Antibody changes against a ferritin/DPS domain-containing protein

The target was a ferritin/DPS domain-containing protein from Rhodospirillaceae: MSKRSNQDVATALGVLLADSYILALKTQNYHWNVVGSDFVQLHQLFGDQYEALSGAVDEVAERIRALGFPAPASFGEFTDRASVKSTAGHPPARDMITALRDDHLTVAKSAYAVIKAAESASDDSSADLATGRVTEHEKAAWMLTALLG

The starting antibody Fv, with its heavy (HC) and light (LC) chains each numbered sequentially, was: VH: EVQLQESGPSLVKPSQTLSLTCSVTGDSVTSRDWSWIRKFPGNKLEYMGYIDKGGSATYHPSLKSRISITRDTSKNQYYLQLNSVTTEDTATYYCARKDGRYWGQGTSVTVSS VL: DIVLTQSPATLSVTPGDSVSLSCRASQSILRRLHWYQQKSHESPRLLIKYADIRVSGIPSRFSGSGSGTDFTLSINSVETEDFGMYFCQQSYGSPSTFGGGTKLEIK

This is the structural model for those sequences.
């Protein structure tokens, strides 16, 4: 296993970390700001998804550290690396649901990129972690899609 | 290097219990999810179930009344128990890591009188 | 159960030919489709995971594509060691299921 291959895995994990952190904050924004007839269920769902994303951030960052690389840990670094857009404002509830669904699918793509890099590096542990992230993001996207009817 | 090895009887009588062991080396039964899969005569594969990192098992619905998958973390082994077998349970049985990367050699089990 | 239908059932080719094997799911399984090779008296060997991610150690002549319900395994310039059975597996639904297989044989 080459040092270059480990760096490629850490770089891919860095993108996944940035996406996860930005999505966590975005989900928390919508948890705080959602209004409408579905408030109770959306407030709960967004809260639960935020909590899950917060745990995932820690796991991903610690995997980067375990590979021997510094974890990015500033808003500038996250903004520079992420595929998920950091957004301000509080759109209507259905637009919140649509945005989060699309963002979970975007983060799932970042997790697939980790799996691909980990495969090339023979890094079973990073591949396993990223596979778990894919599963959780696709599940979250399915649940959000179901709300759109 | 991760290696899996099935062991157990090659012949079991109908109505008896089939018990198989998978011995794992190079990896830990508590670090991954681990599966049992069987291949029937005629090349049909069936995913029987798996045990997750935490020790919870998930089973094929058609088998759940008579299947058990367990583990022994001190021996780094996991097990298949299939109760009340019939001739339709005749197959080659494989243990495998759930990601499909590592498989045992397979063990042929015949159910007959 | 999610049914995976593989076609053709048998594919007879000469070494050097390029081939495509099809796997069709009865409902969308996103990208959770995996390809295995199994030769006589051997265990299945994972070739491709998640539709298009080639497993380390698998020759570059193997590639996968597709998403949703339609998936393809491509073998560019078949070699003599490639003959055997090929299975697809889905890990989207519970239970996980396998296709019926495609036999790749020498013409």
């Amino acid at each position: 296993m080459s040092k270059r291959s480990n760096q490629d895995v850490a770089t891919a994990l860095g993108v996944l970390l940035a996406d996860s952190y930005i999505l966590a904050l975005k989900t928390q924004n919508y948890h705080w700001n959602v209004v409408g007839s579905d408030f109770v269920q959306l407030h709960q769902l967004f809260g639960d998804q935020y909590e899950a994303l917060s745990g995932a951030v820690d796991e991903v960052a610690e995997r980067i550290r375990a590979l021997g690389f510094p974890a990015p840990a500033s808003f500038g670094e996250f903004t520079d690396r992420a595929s998920v857009k950091s957004t301000a404002g509080h759109p209507p509830a259905r637009d919140m649901i649509t945005a989060l669904r699309d963002d979970h699918l975007t983060v799932a793509k970042s997790a697939y990129a980790v799996i691909k890099a980990a495969e090339s590096a023979s890094d079973d542990s990073s591949a396993d972690l990223a596979t778990g992230r894919v599963t959780e993001h696709e599940k979250a996207a399915w649940m959000l899609t179901a709300l759109l009817g | 290097e991760v290696q899996l090895q099935e062991s157990g009887p090659s012949l079991v009588k109908p109505s008896q219990t089939l018990s198989l062991t998978c011995s794992v080396t190079g990896d830990s039964v508590t670090s991954r999810d681990w599966s049992w899969i069987r291949k029937f005569p005629g090349n049909k594969l069936e995913y029987m179930g798996y045990i997750d990192k935490g020790g919870s098992a998930t089973y094929h619905p058609s088998l759940k009344s008579r299947i058990s998958i367990t583990r022994d973390t001190s021996k780094n082994q996991y097990y298949l128990q299939l109760n009340s077998v019939t001739t339709e349970d005749t197959a080659t049985y494989y243990c495998a890591r759930k990601d499909g990367r590592y498989w045992g050699q397979g063990t042929s089990v015949t159910v007959s009188s | 159960d999610i049914v995976l239908t593989q076609s053709p059932a048998t594919l007879s080719v000469t070494p050097g030919d390029s081939v495509s094997l099809s796997c069709r799911a009865s409902q969308s399984i996103l990208r959770r489709l995996h390809w295995y090779q199994q030769k006589s008296h051997e265990s299945p060997r994972l070739l491709i995971k998640y539709a298009d991610i080639r497993v380390s150690g698998i020759p570059s002549r193997f590639s996968g594509s597709g998403s949703g319900t339609d998936f393809t395994l491509s073998i560019n310039s078949v070699e003599t060691e490639d003959f055997g059975m090929y299975f697809c597996q889905q890990s989207y639904g519970s239970p996980s299921t396998f296709g019926g297989g495609t036999k790749l044989e020498i013409k």

All structures and binding outcomes here were predicted by modeling the complex, and none was measured.

Candidate 1. We began with LC Tyr50→Phe in CDR-L2, and the variant's predicted engagement with the target intensified over that of the starting design. Tyrosine had rested against target Tyr112, Ile115 and Thr131, and phenylalanine kept the same neighbors. The contacts alone did not explain the gain, but this largely nonpolar helical patch may have preferred a ring with no hydroxyl to strip of water. This became the running best.

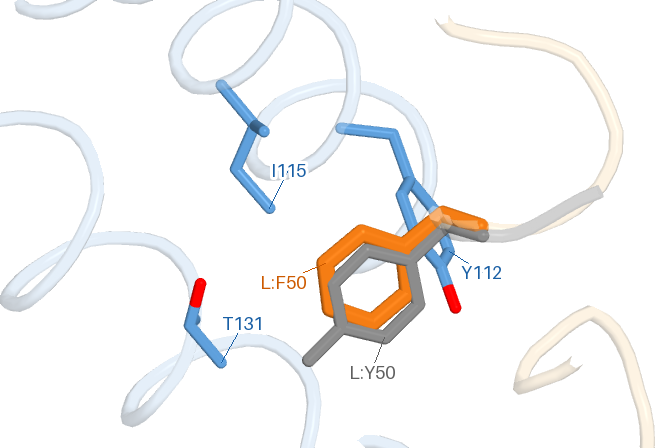
LC Tyr50→Phe beside target Tyr112, Ile115 and Thr131, with the old side chain gray, the new one orange and the target residues blue. Here and below, any dashes link polar atoms that lie close in one sampled model; the text counts only contacts that most of the models share.

Candidate 2. Under LC Arg31→Met in CDR-L1, predicted binding was essentially unaffected. Both side chains lay against target Tyr112, suggesting that this contact depended more on a long nonpolar stretch than on charge. Elsewhere, LC Ser56 gained hydrogen bonds to target Glu119 without evident net benefit. The running best kept its arginine.

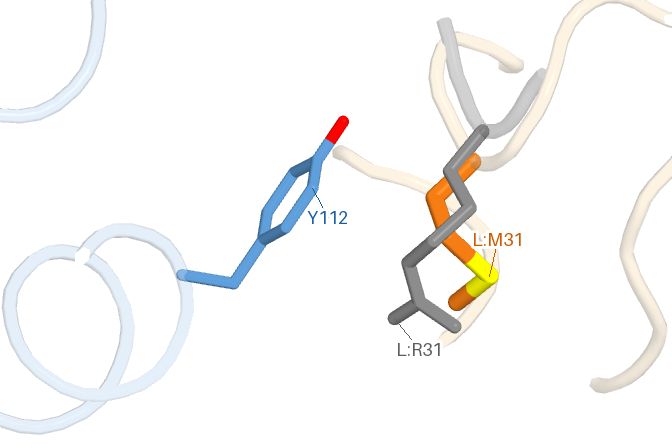
LC Arg31→Met beside target Tyr112.

Candidate 3. With LC Phe50→Val, the modeled complex seemed far more loosely bound. Valine still reached target Tyr112 but lost Ile115 and Thr131, probably because a short, branched side chain could not span the patch as a ring did. A new salt bridge from HC Arg32 to target Asp124 and a hydrogen bond from LC Ser56 to target Ser122 did not compensate. Phenylalanine stayed.

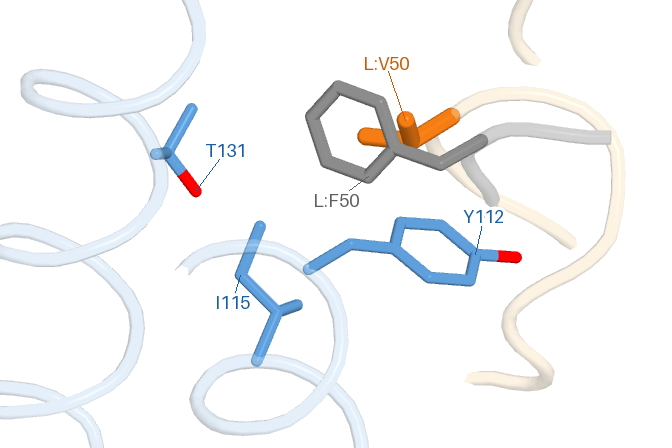
LC Phe50→Val with target Tyr112, Ile115 and Thr131.

Candidate 4. Incorporating HC Arg97→Trp in CDR-H3 was predicted to reduce affinity sharply. Arginine had formed a salt bridge with target Asp124, whereas tryptophan lay against Asp124 and Asp128 with no charge to offer either. HC Arg101 and HC Tyr102 picked up polar contacts to target Asp124, but HC Asp99 came close to the likewise negative target Glu119. This acidic stretch apparently suited a cation better than a bulky ring, and the change was dropped.

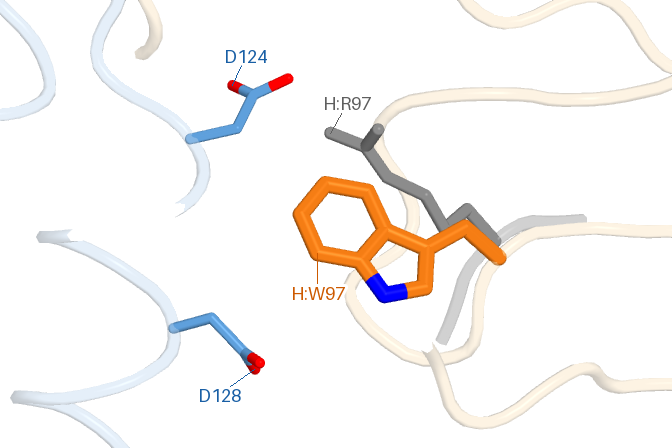
HC Arg97→Trp with target Asp124 and Asp128.

Candidate 5. For LC Ile53→Glu in CDR-L2, predicted engagement faded severely. Isoleucine had nestled against target Ile115, Lys116 and Glu119. The variant could not be placed reliably on the target, so its contacts were unknown. Plausibly, it gave up nonpolar packing while bringing a negative charge near target Glu119. The running best stood.

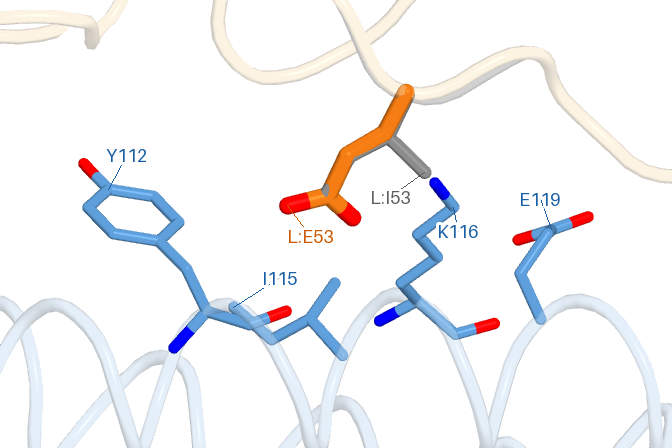
LC Ile53→Glu, laid onto the earlier design's pose, with target Tyr112, Ile115, Lys116 and Glu119.

Candidate 6. Under HC Arg97→Glu, LC Leu30→Ala and LC Phe50→Trp together, predicted binding was far worse. The original residues had respectively paired with target Asp124, leaned on target Glu138 and covered the patch around target Ile115. No dependable binding arrangement emerged for the variant. Charge repulsion, lost packing and an oversized ring were all possible causes that could not be separated. None of the changes was kept.

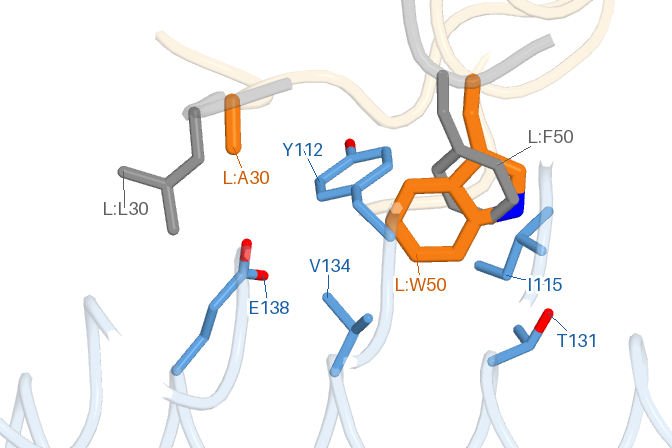
LC Phe50→Trp and LC Leu30→Ala with target Tyr112, Ile115, Thr131, Val134 and Glu138.

Candidate 7. With HC Arg32→Thr in CDR-H1, the modeled complex seemed much more loosely bound. Arginine had only grazed target Asp124 and Ser125, and threonine only grazed Asp128. Elsewhere, however, HC Lys53 lost its salt bridge to target Asp128, and LC Leu30 lost its contact with target Glu138. The arginine may therefore have helped position the antibody, or supplied useful charge near the acidic surface. It was retained.

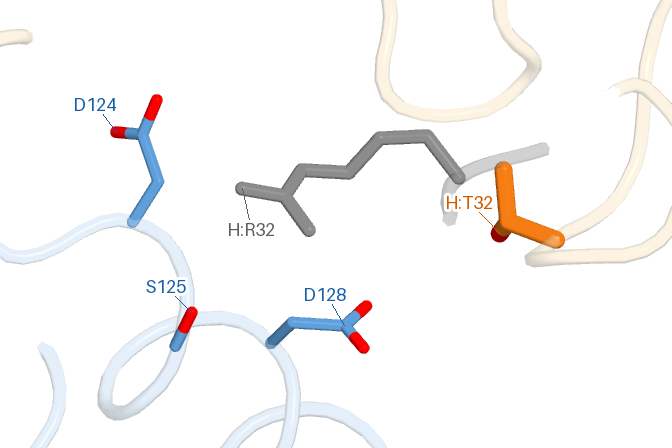
HC Arg32→Thr with target Asp124, Ser125 and Asp128.

Candidate 8. Incorporating HC Arg101→Asn, LC Arg31→Val and LC Phe50→Ile greatly reduced the computed affinity. HC Arg101, in CDR-H3, had brushed target Glu119, while both LC residues had met target Tyr112. The variant's placement was too uncertain to read contacts from. Losing the ring echoed candidate 3, but two positive charges disappeared as well, so no single change could be blamed. The set was discarded.

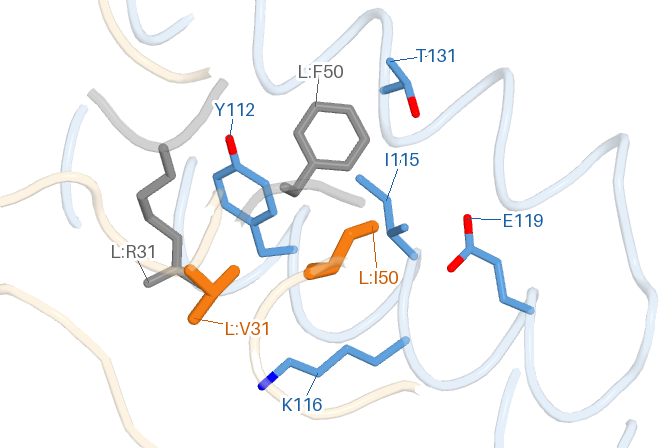
LC Phe50→Ile and LC Arg31→Val with target Tyr112, Ile115, Lys116, Glu119 and Thr131.

Candidate 9. The variant carrying HC Arg97→Tyr, LC Leu30→Lys and LC Val55→Ala was predicted to engage the target far more weakly. Neither tyrosine nor lysine held a stable contact, so the former salt bridge to target Asp124 and packing against target Glu138 were gone. Alanine, like valine, merely skimmed target Glu119. HC Arg101 took up target Asp124, as in candidate 4, and again this seemed a poor substitute for HC Arg97, although the other changes clouded that inference. Nothing was carried forward.

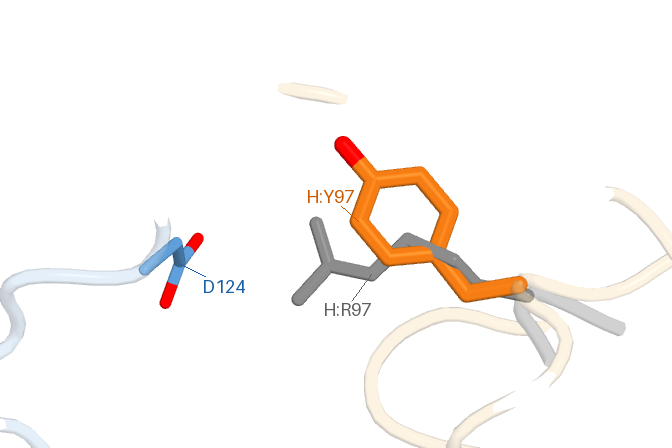
HC Arg97→Tyr beside target Asp124.

Candidate 10. Under LC Leu30→Ile, LC Arg31→Leu and LC Val55→Trp, binding was expected to be much worse. Previously, the leucine had contacted target Glu138, the arginine target Tyr112, and the valine, faintly, target Glu119. Modeling gave no trustworthy pose for the variant. Crowding by tryptophan or a reshaped CDR-L1 was conceivable, but there were no contacts to confirm either. The running best remained.

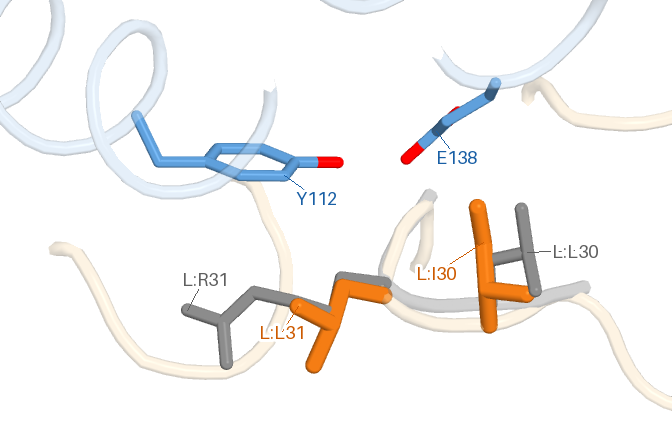
LC Leu30→Ile and LC Arg31→Leu, laid onto the earlier design's pose, with target Tyr112 and Glu138.

Candidate 11. With HC Thr30→Lys, LC Arg32→Gly and LC Ser56→Arg, the modeled complex seemed more tightly bound. HC position 30 made no lasting contact before or after. LC Gly32 gave up a hydrogen bond to target Thr135 and a salt bridge to Glu138, and only just reached Tyr112. In CDR-L2, LC Arg56 preserved serine's backbone hydrogen bond to target Glu119, while adding packing against Glu119 and Ser122 and salt bridges to Glu119 and Asp124. Those additions offered a plausible explanation, though no change was tested alone. All three entered the running best.

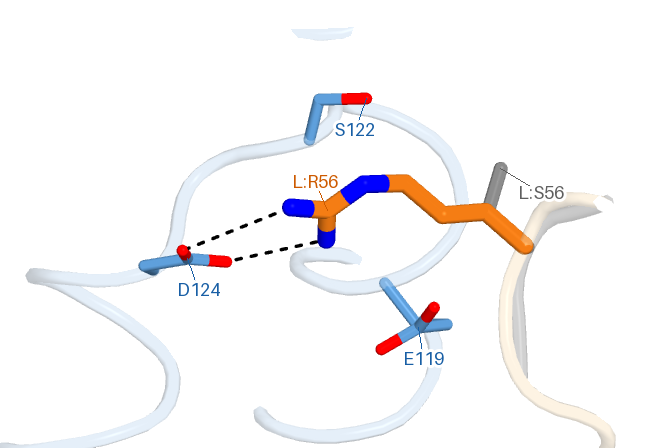
LC Ser56→Arg with target Glu119, Ser122 and Asp124.

Candidate 12. Incorporating LC Arg31→Pro, LC Phe50→Tyr and LC Arg56→Ser was predicted to cut affinity steeply. Proline still met target Tyr112, and tyrosine kept the ring's contacts and regained Thr131. Serine hydrogen-bonded to target Glu119 and Ser122 but lost the salt bridges. HC Arg32 paired with target Asp124, yet the negative HC Asp27 also approached that residue. The lost charges, the restored hydroxyl and a stiffened loop could each have contributed. These changes were rejected.

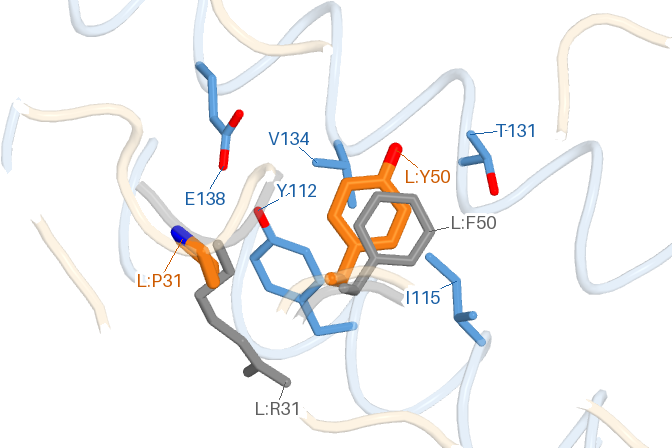
LC Phe50→Tyr and LC Arg31→Pro with target Tyr112, Ile115, Thr131, Val134 and Glu138.

Candidate 13. Under HC Arg101→Gly, LC Leu30→Arg and LC Arg56→Lys, predicted binding was worse. In the running best, both replaced arginines had bridged to target Glu119 and Asp124. Glycine made no consistent contact, and lysine, although still positive, kept only the backbone hydrogen bond to target Glu119. LC Arg30 lay against target Glu138 and additionally Leu105, but formed no salt bridge. The thinner charge network probably outweighed the extra packing, and the running best was unchanged.

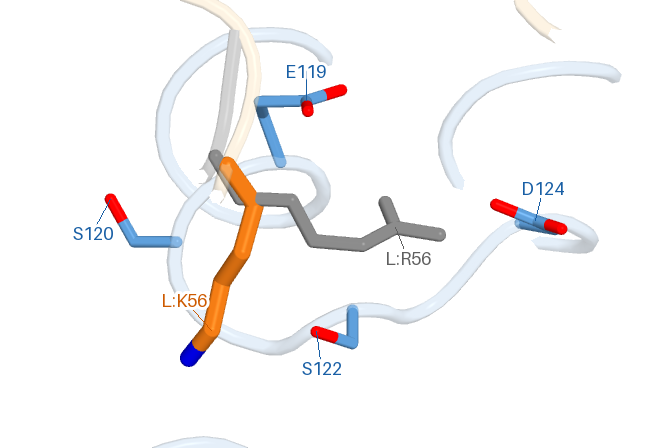
LC Arg56→Lys with target Glu119, Ser120, Ser122 and Asp124.

Candidate 14. With LC Ile53→Lys, the computed complex seemed far less tightly bound. Isoleucine had fitted against target Ile115, Lys116 and Glu119, and the lysine variant, like the glutamate one, found no reliable placement. Since both charges fared badly, the likelier requirement was a nonpolar side chain against target Ile115 and the carbon stems of its charged neighbors. Isoleucine stayed.

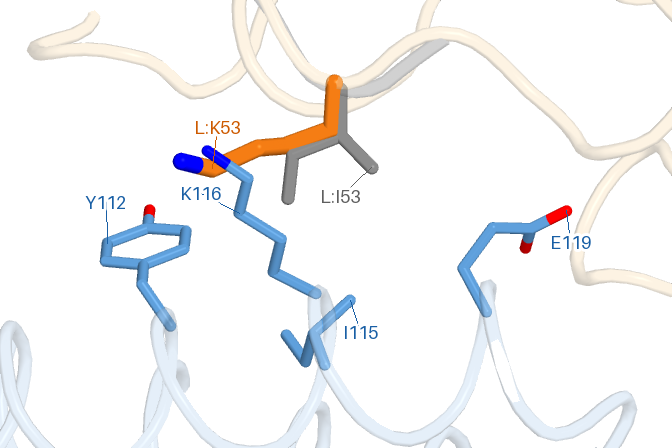
LC Ile53→Lys, laid onto the earlier design's pose, with target Tyr112, Ile115, Lys116 and Glu119.

Candidate 15. Incorporating LC Tyr92→Arg in CDR-L3 left predicted affinity about the same. Tyrosine had made only glancing contact with target Glu138, whereas arginine formed a salt bridge to it. The new attraction may have just repaid the cost of displacing water and ordering a flexible side chain. The change was not adopted.

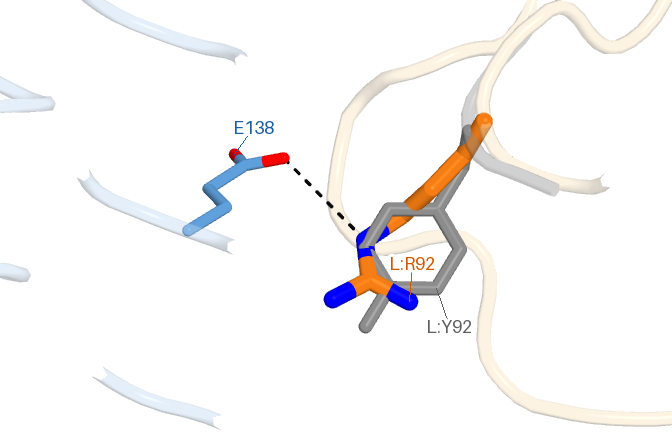
LC Tyr92→Arg beside target Glu138.

The overall best was candidate 11, which carried HC Thr30→Lys, LC Arg32→Gly, LC Tyr50→Phe and LC Ser56→Arg. It was predicted to bind far better than the starting design, and its interface was modeled with confidence.

Its sequence was: VH: EVQLQESGPSLVKPSQTLSLTCSVTGDSVKSRDWSWIRKFPGNKLEYMGYIDKGGSATYHPSLKSRISITRDTSKNQYYLQLNSVTTEDTATYYCARKDGRYWGQGTSVTVSS VL: DIVLTQSPATLSVTPGDSVSLSCRASQSILRGLHWYQQKSHESPRLLIKFADIRVRGIPSRFSGSGSGTDFTLSINSVETEDFGMYFCQQSYGSPSTFGGGTKLEIK

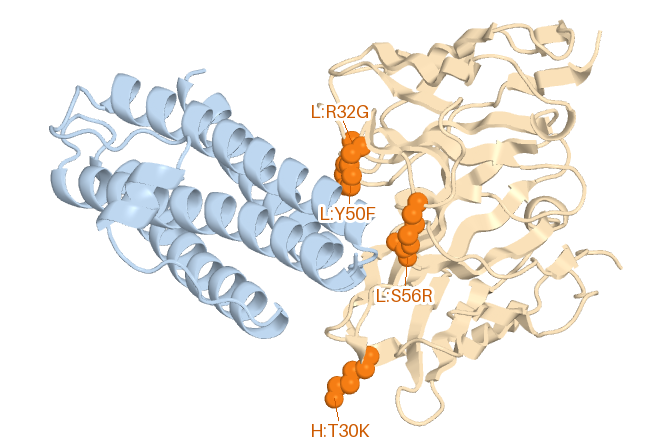
The whole final complex, with the target pale blue, the binder pale orange and the side chains that differ from the start as orange spheres.

Taken together, the predictions favored nonpolar packing beside a positively charged network. The packing came from LC Phe50 on target Tyr112 and Ile115, where phenylalanine outdid both tyrosine and valine, and from LC Ile53 on target Ile115, Lys116 and Glu119. LC Leu30 added contact with target Glu138, while arginine or methionine at LC position 31 served against target Tyr112.

Around target Glu119, Asp124 and Asp128, the predictions favored long cationic side chains: HC Arg97, HC Arg101 and LC Arg56, supported by HC Lys53, LC Lys49 and HC Arg32. A salt bridge to target Glu138 appeared optional. They argued against a small side chain at LC position 50, either charge at LC position 53, and stripping arginines from the face that met the acidic cluster, even where their direct contact looked slight.